Target, adenylate kinase from Mycoplasma: MINKFIFLGPPGVGKGTLASKLSEEKGIKHISTGDIFRAEIKNKTELGLKVVDITSRGEYVPDEITNEIVKNVLTSKEIKDSGFLLDGYPRTINQAQFLIDEDLQPQKAILLEASTEVIIERLSGRRACTKCKQNYHIKYKQPKQENICDNDGETLVQRADDMPESIKKRLEVYEKQTKILIDFYKKQGILIKFNAEKKPNEIFEDIEKELF

Starting design, a 94-residue minibinder: QNLGNMTLEERLEARSKIKKGEVFEPEDSLEEAAEKFVEMKFALRALREAGIISDEQFHELFSKLYDQIFDFFEDEDEFQYFMVLYKELIRRQQ

Predicted structure:
């Protein structure tokens, strides 16, 4: 049974929705790097205290700390039984090699792909209410009145980083950082690509047909 | 550094924003959020070095700051891009 994955893919391809679907349908646990760091810090674990100390000095967390936190999660009883879908890790070759060294290598690396144009449309069309924080999209989740929150009548805002120029910059960073990981997993023979220009349920059906 | 020029009053205001959960605004970009995060950390560090807050208070306030920035992110991709921006800001401060 295949139940050990990583996600690779640019912002805007719907990784969160797909992760939720895999969890609901297959019992595979979504492991996001942000969530596990947040938990370590909140619970004041030995590693969480190190993260706080390092970052309080104006430094960033070395791979050794990140790797240990991830190892602790992936070797837990719950994750051994359920499997995992890693999101946001690995991000470096050191981290990817660490998974191999610890016998935690994923069975497949899922690469979600979409054109720059589709990603720009999905992200640049986002709008939010500053009061109630309700999200909208000018095409896919329209408010009743253009640019007006349905809940409170406030004018909707677009974050500066959802402008096309900012999105292109984020995509350049993503491509630069992810290229080496794509090549790594392709060489290992476990990379598999899916077209993410479809609706989320259609992408899930493609994944299910190919991997399950 | 510009962050080292914060007045005591500005540092105490940073602490107040962290306590109230008012550091990040919905319209902030990820870049603005990263800049605010670094500013808040510098303020808290300075208050501890001055003996105004204890080590226990420092850790509590950092935990609140982390909760606020994690609440700000829509998804893991935003956290990851924030980390890129954070690393760049820290490099420039060094």

The site combined a pocket around target S32, T33, G34 and G88, a helical surface running from R38 to S56, and a charged region including R126, R159, D161 and R170. The binder faced it with helices 2, 3 and 4 and an early loop. All structures and binding effects described here were computed, not observed.

Each step made substitutions in the binder and was compared with the incumbent, the best design so far.

## Step 1: R45T

R45T, in helix 2, was predicted to leave binding about unchanged. Arginine had hydrogen-bonded to the backbone of target S56 and R57, whereas the shorter threonine only grazed S56. Those bonds appeared dispensable, and the starting design remained the incumbent.

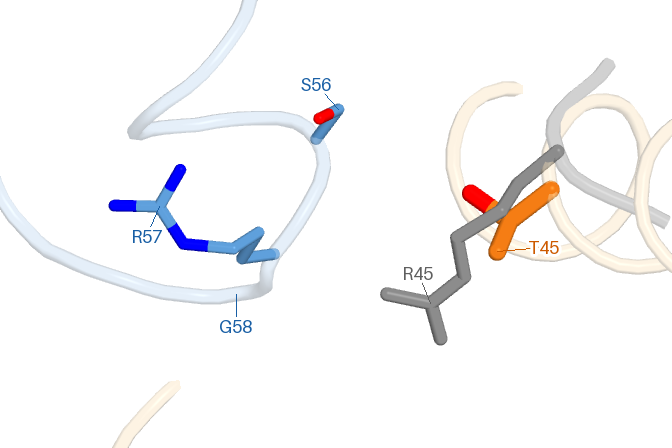
R45T near target S56, R57 and G58, with the old side chain gray, the new one orange and target residues blue. Throughout, dashed lines are the polar contacts of just the one model drawn; the text counts only contacts that most of the models share.

## Step 2: E27D and V84I

E27D in the early loop and V84I in helix 4 were computed to be neutral together and were not kept. Residue 27 left target V157 and only brushed R159 and A160. Isoleucine rested against target V173 as valine had, so its extra carbon found no new partner.

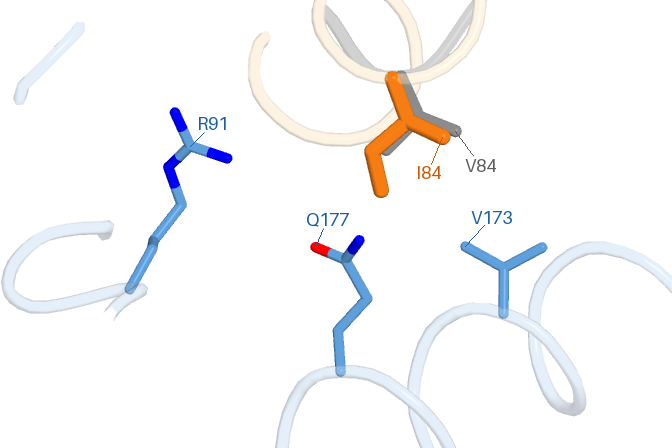
V84I beside target R91, V173 and Q177.

## Step 3: D71V

D71V, in helix 3, was predicted to diminish binding and was discarded. Aspartate had formed a salt bridge with target R38, which the uncharged valine scarcely reached. Backbone hydrogen bonds from binder D67 to target R38 and binder Y86 to target E59 also disappeared, but the lost charge pair was the most direct explanation.

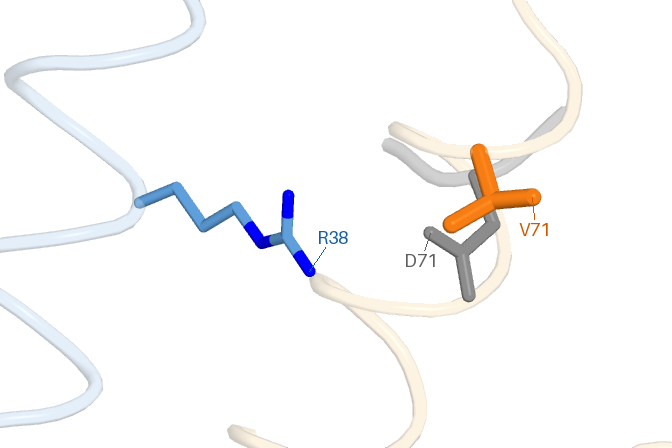
D71V next to target R38.

## Step 4: Q80D

Q80D, in helix 4, gave a poorer predicted binder and was dropped. Glutamine had fitted against target G88 and R91, hydrogen-bonding to the backbone of the first and to the arginine. Aspartate formed a salt bridge with R91 but lost G88. Shorter and unable to donate a side-chain hydrogen bond, it apparently could not replace glutamine's fit with charge alone.

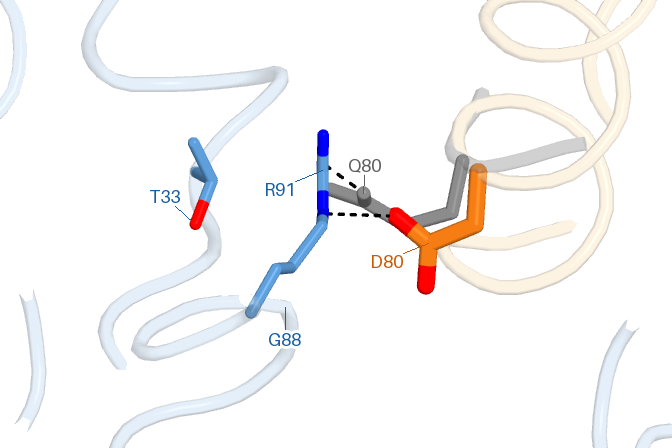
Q80D among target T33, G88 and R91.

## Step 5: S29N and Y81D

The predicted effect of S29N in the early loop with Y81D in helix 4 was negative, and neither was retained. Residue 29 shifted from target D161 to A160. Tyrosine had lain against target R170 and V173, while aspartate offered only a salt bridge to R170. Losing the ring's broad surface plausibly hurt, although the pairing left the blame uncertain.

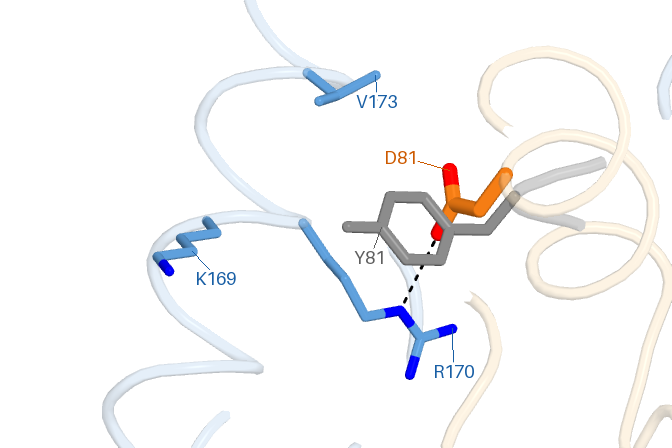
Y81D facing target K169, R170 and V173.

## Step 6: F72W

F72W, in helix 3, made little predicted difference and was set aside. Both rings merely skimmed target R159, so the larger one added no evident grip. Binder E76 lost its hydrogen bond to target S32 without apparent cost.

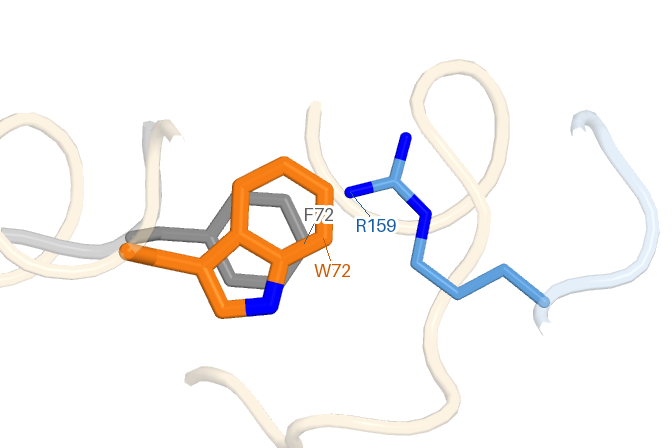
F72W near target R159.

## Step 7: E27D

Taken alone, E27D was computed to be neutral, and the incumbent stood. This time aspartate stayed against target V157, as glutamate had, suggesting that this loop position tolerated either length of acid.

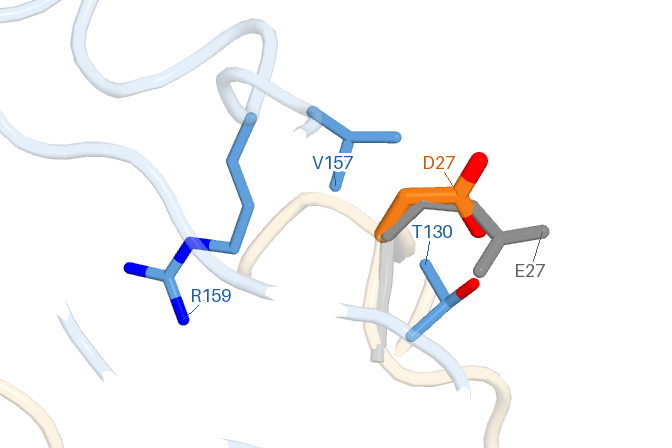
E27D with target T130, V157 and R159.

## Step 8: E78Q and V84T

E78Q and V84T, both in helix 4, left predicted binding much the same and were not adopted. Glutamine gave up glutamate's salt bridges to target R126 and R159. Threonine kept valine's contact with target V173 and added a hydrogen bond to Q177. Either a loss and a gain cancelled, or neither mattered much.

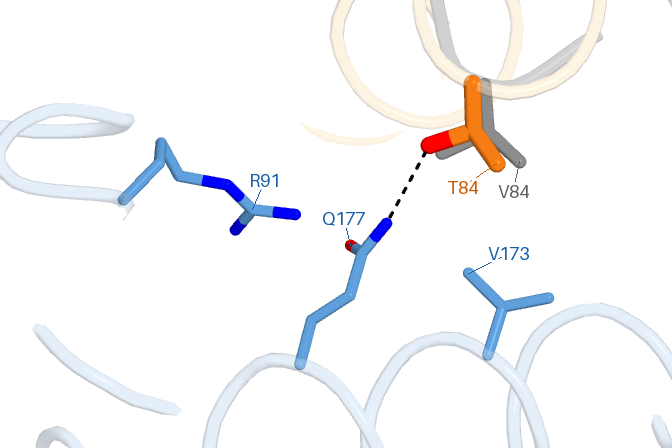
V84T beside target R91, V173 and Q177.

## Step 9: E76Y

E76Y, in helix 4, was computed to be strongly unfavorable and was rejected. Glutamate had nestled among target S32, T33, D87 and G88, hydrogen-bonding to S32 and the backbone of T33 and G34. Tyrosine lost those bonds and lay against target T33, G88 and R91, bonding to the G88 backbone instead. Binder F79 also lost contact with target G34 and F37. Backbone NH groups are good partners for a carboxylate, and a bulky neutral ring was probably a poor substitute.

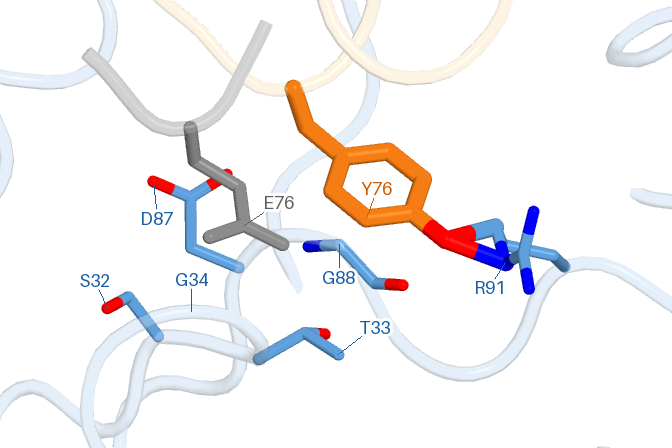
E76Y among target S32, T33, G34, D87, G88 and R91.

## Step 10: D67L

D67L, in helix 3, was predicted to boost binding and became the new incumbent. Aspartate had made a salt bridge and a backbone hydrogen bond with target R38. Leucine instead settled against target R38, I41 and K42. Arginine and lysine have long hydrocarbon stems, which together with isoleucine probably offered a surface better suited to a nonpolar side chain.

Elsewhere, binder F37 and F62 reached target T55, and binder E60 paired with target K44. Binder Q80 and Y86 lost hydrogen bonds to the target backbone, and binder F79 left target F37.

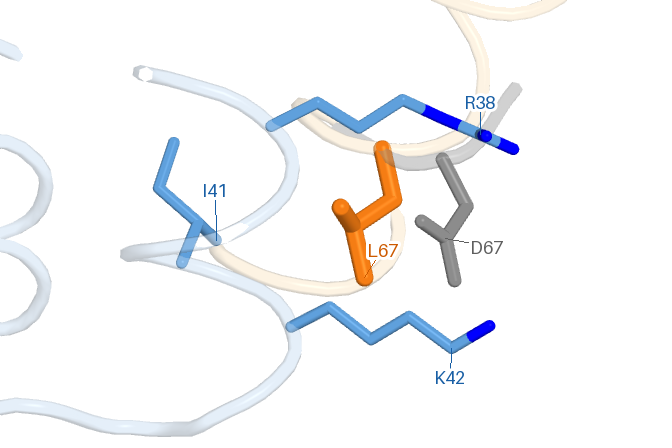
D67L against target R38, I41 and K42.

## Step 11: P26A

P26A, in the early loop, had no clear predicted effect and was not kept. Alanine touched target T130 just as proline had, so the rigid ring seemed unnecessary.

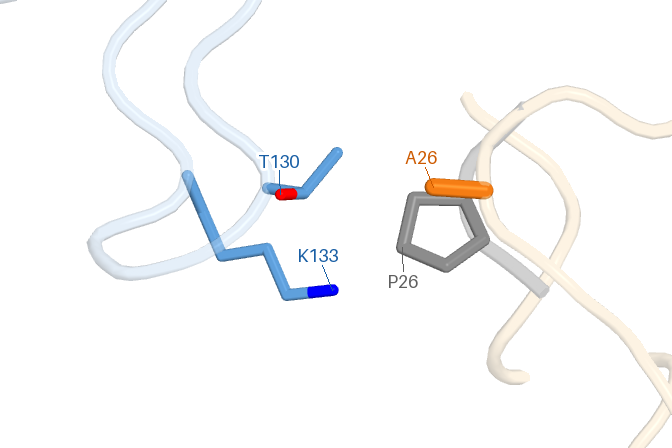
P26A near target T130 and K133.

## Step 12: E60I and E76D

E60I in helix 3 with E76D in helix 4 gave a comparable predicted binder, leaving the incumbent in place. Isoleucine forfeited the salt bridge to target K44. Aspartate lost contact with target G88 and one hydrogen bond to T33, and sat near the like-charged D87, yet it preserved the bonds to the T33 and G34 backbone. Set beside E76Y, this suggested that a carboxylate at that backbone mattered more than its exact reach.

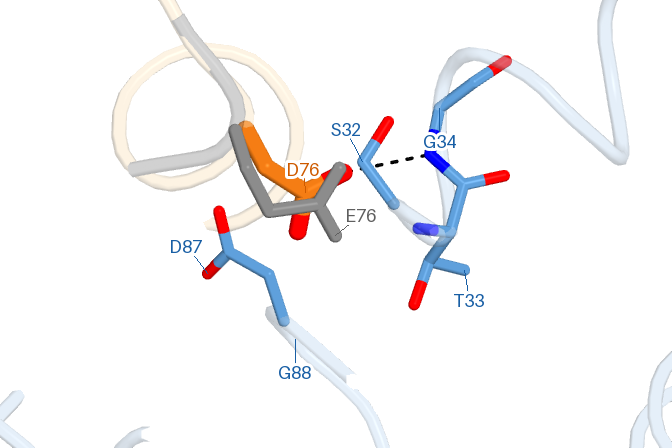
E76D among target S32, T33, G34, D87 and G88.

## Step 13: M40H

M40H, in helix 2, was computed to be neutral and was passed over. Neither side chain had a lasting contact with the target. The salt bridge from binder E60 to target K44 vanished, again without evident penalty.

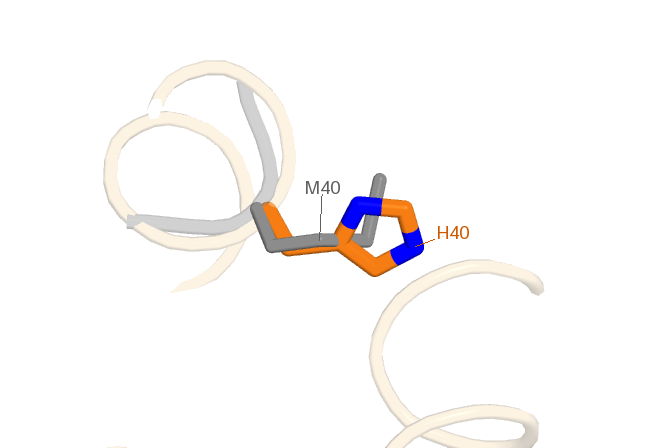
M40H, with no target residue close enough to be drawn.

## Step 14: E78D

Predicted binding held steady with E78D, in helix 4, and the incumbent was unchanged. Aspartate kept the salt bridge to target R159 and exchanged R126 for R170. The cluster of arginines apparently offered a partner to an acid of either length.

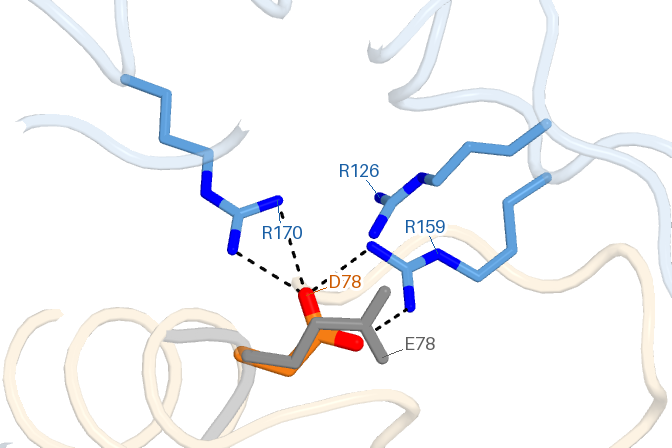
E78D among target R126, R159 and R170.

## Step 15: L30F

The predicted effect of L30F, in helix 2, was negligible, so it was not carried forward. Phenylalanine preserved leucine's contact and backbone hydrogen bond with target D161 and also reached R170. Binder S29 left target D161, and binder Y66 lost its hydrogen bond to target T55, possibly offsetting any gain.

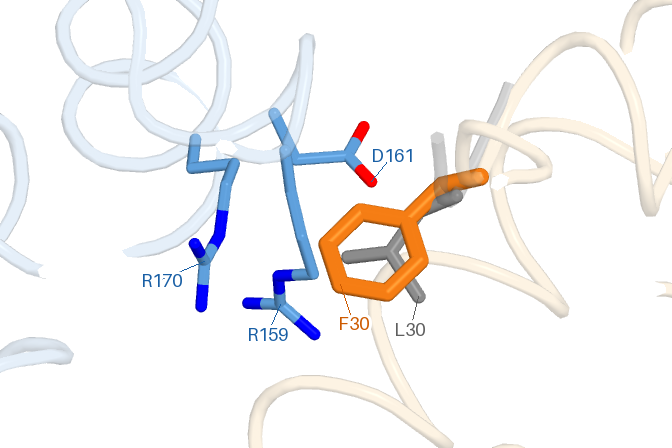
L30F near target R159, D161 and R170.

## Step 16: F58Q and E60R

F58Q and E60R, both in helix 3, were jointly computed to be neutral and were not retained. Phenylalanine's contact with target S56 and glutamate's salt bridge to target K44 both went, and neither replacement found a stable partner. Both positions appeared to contribute little.

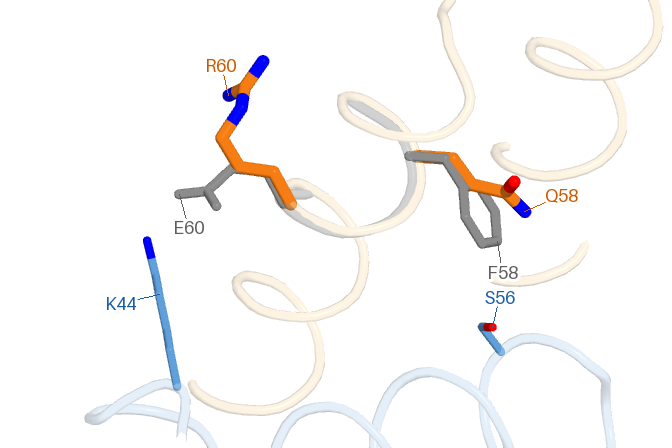
F58Q and E60R near target K44 and S56.

## Step 17: K41M and E74R

K41M in helix 2 with E74R, in the loop before helix 4, was computed to be favorable, and the pair entered the incumbent. Methionine kept lysine's contact with target S56 and extended it to G58. Glutamate had hardly touched target N135, whereas arginine lay along target R159 and formed a salt bridge with D162, despite the nearby positive charges of R126 and R159.

Binder D28 and F72 also engaged target R159, while binder E78 lost its bridge to target R126. The nonpolar contact, the new charge pair or both may have helped, since neither substitution was tried alone.

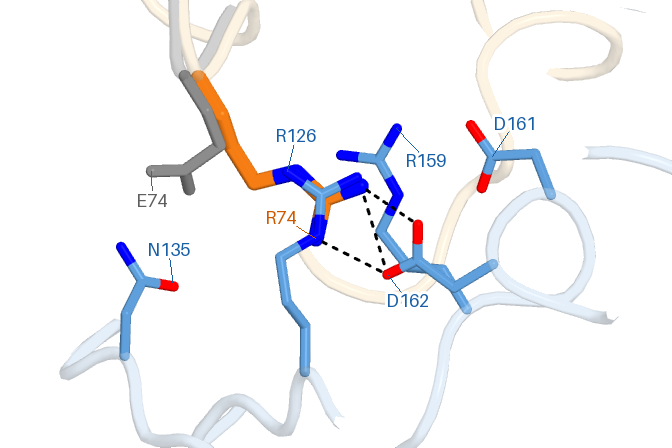
E74R among target R126, N135, R159, D161 and D162.

## The resulting design

The best design overall carried K41M, D67L and E74R. It was a far better predicted binder than the start, with a confidently modelled interface.

Final sequence: QNLGNMTLEERLEARSKIKKGEVFEPEDSLEEAAEKFVEMMFALRALREAGIISDEQFHELFSKLYLQIFDFFRDEDEFQYFMVLYKELIRRQQ

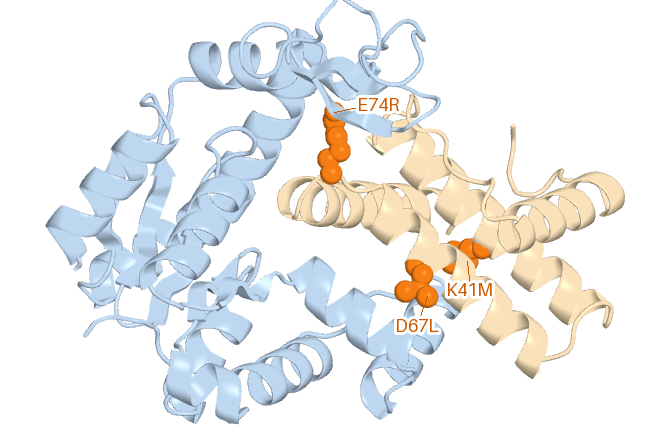
The final complex, with the target pale blue, the binder pale orange and side chains that differ from the start as orange spheres.

## What this target wants

The predictions favored a carboxylate at binder position 76, held against the backbone of target T33 and G34, and glutamine at 80, fitted to target G88 and R91. Around target R38 they favored a division of labor: an acid at binder 71 for the charge, and leucine at 67 for the nonpolar surface shared with target I41 and K42.

Methionine at binder 41, near target S56 and G58, and arginine at 74, reaching target D162, were favored as a pair. Tyrosine at binder 81, against target R170 and V173, seemed worth preserving, though the evidence also came from a paired change. Binder positions 26, 27, 30, 40, 45, 58, 60, 72, 78 and 84 tolerated the replacements tried.

The predictions argued against a bulky aromatic at binder 76, removing the acid at 71, and trading the fitted side chain at 80, or probably 81, for a short acid merely to gain a salt bridge.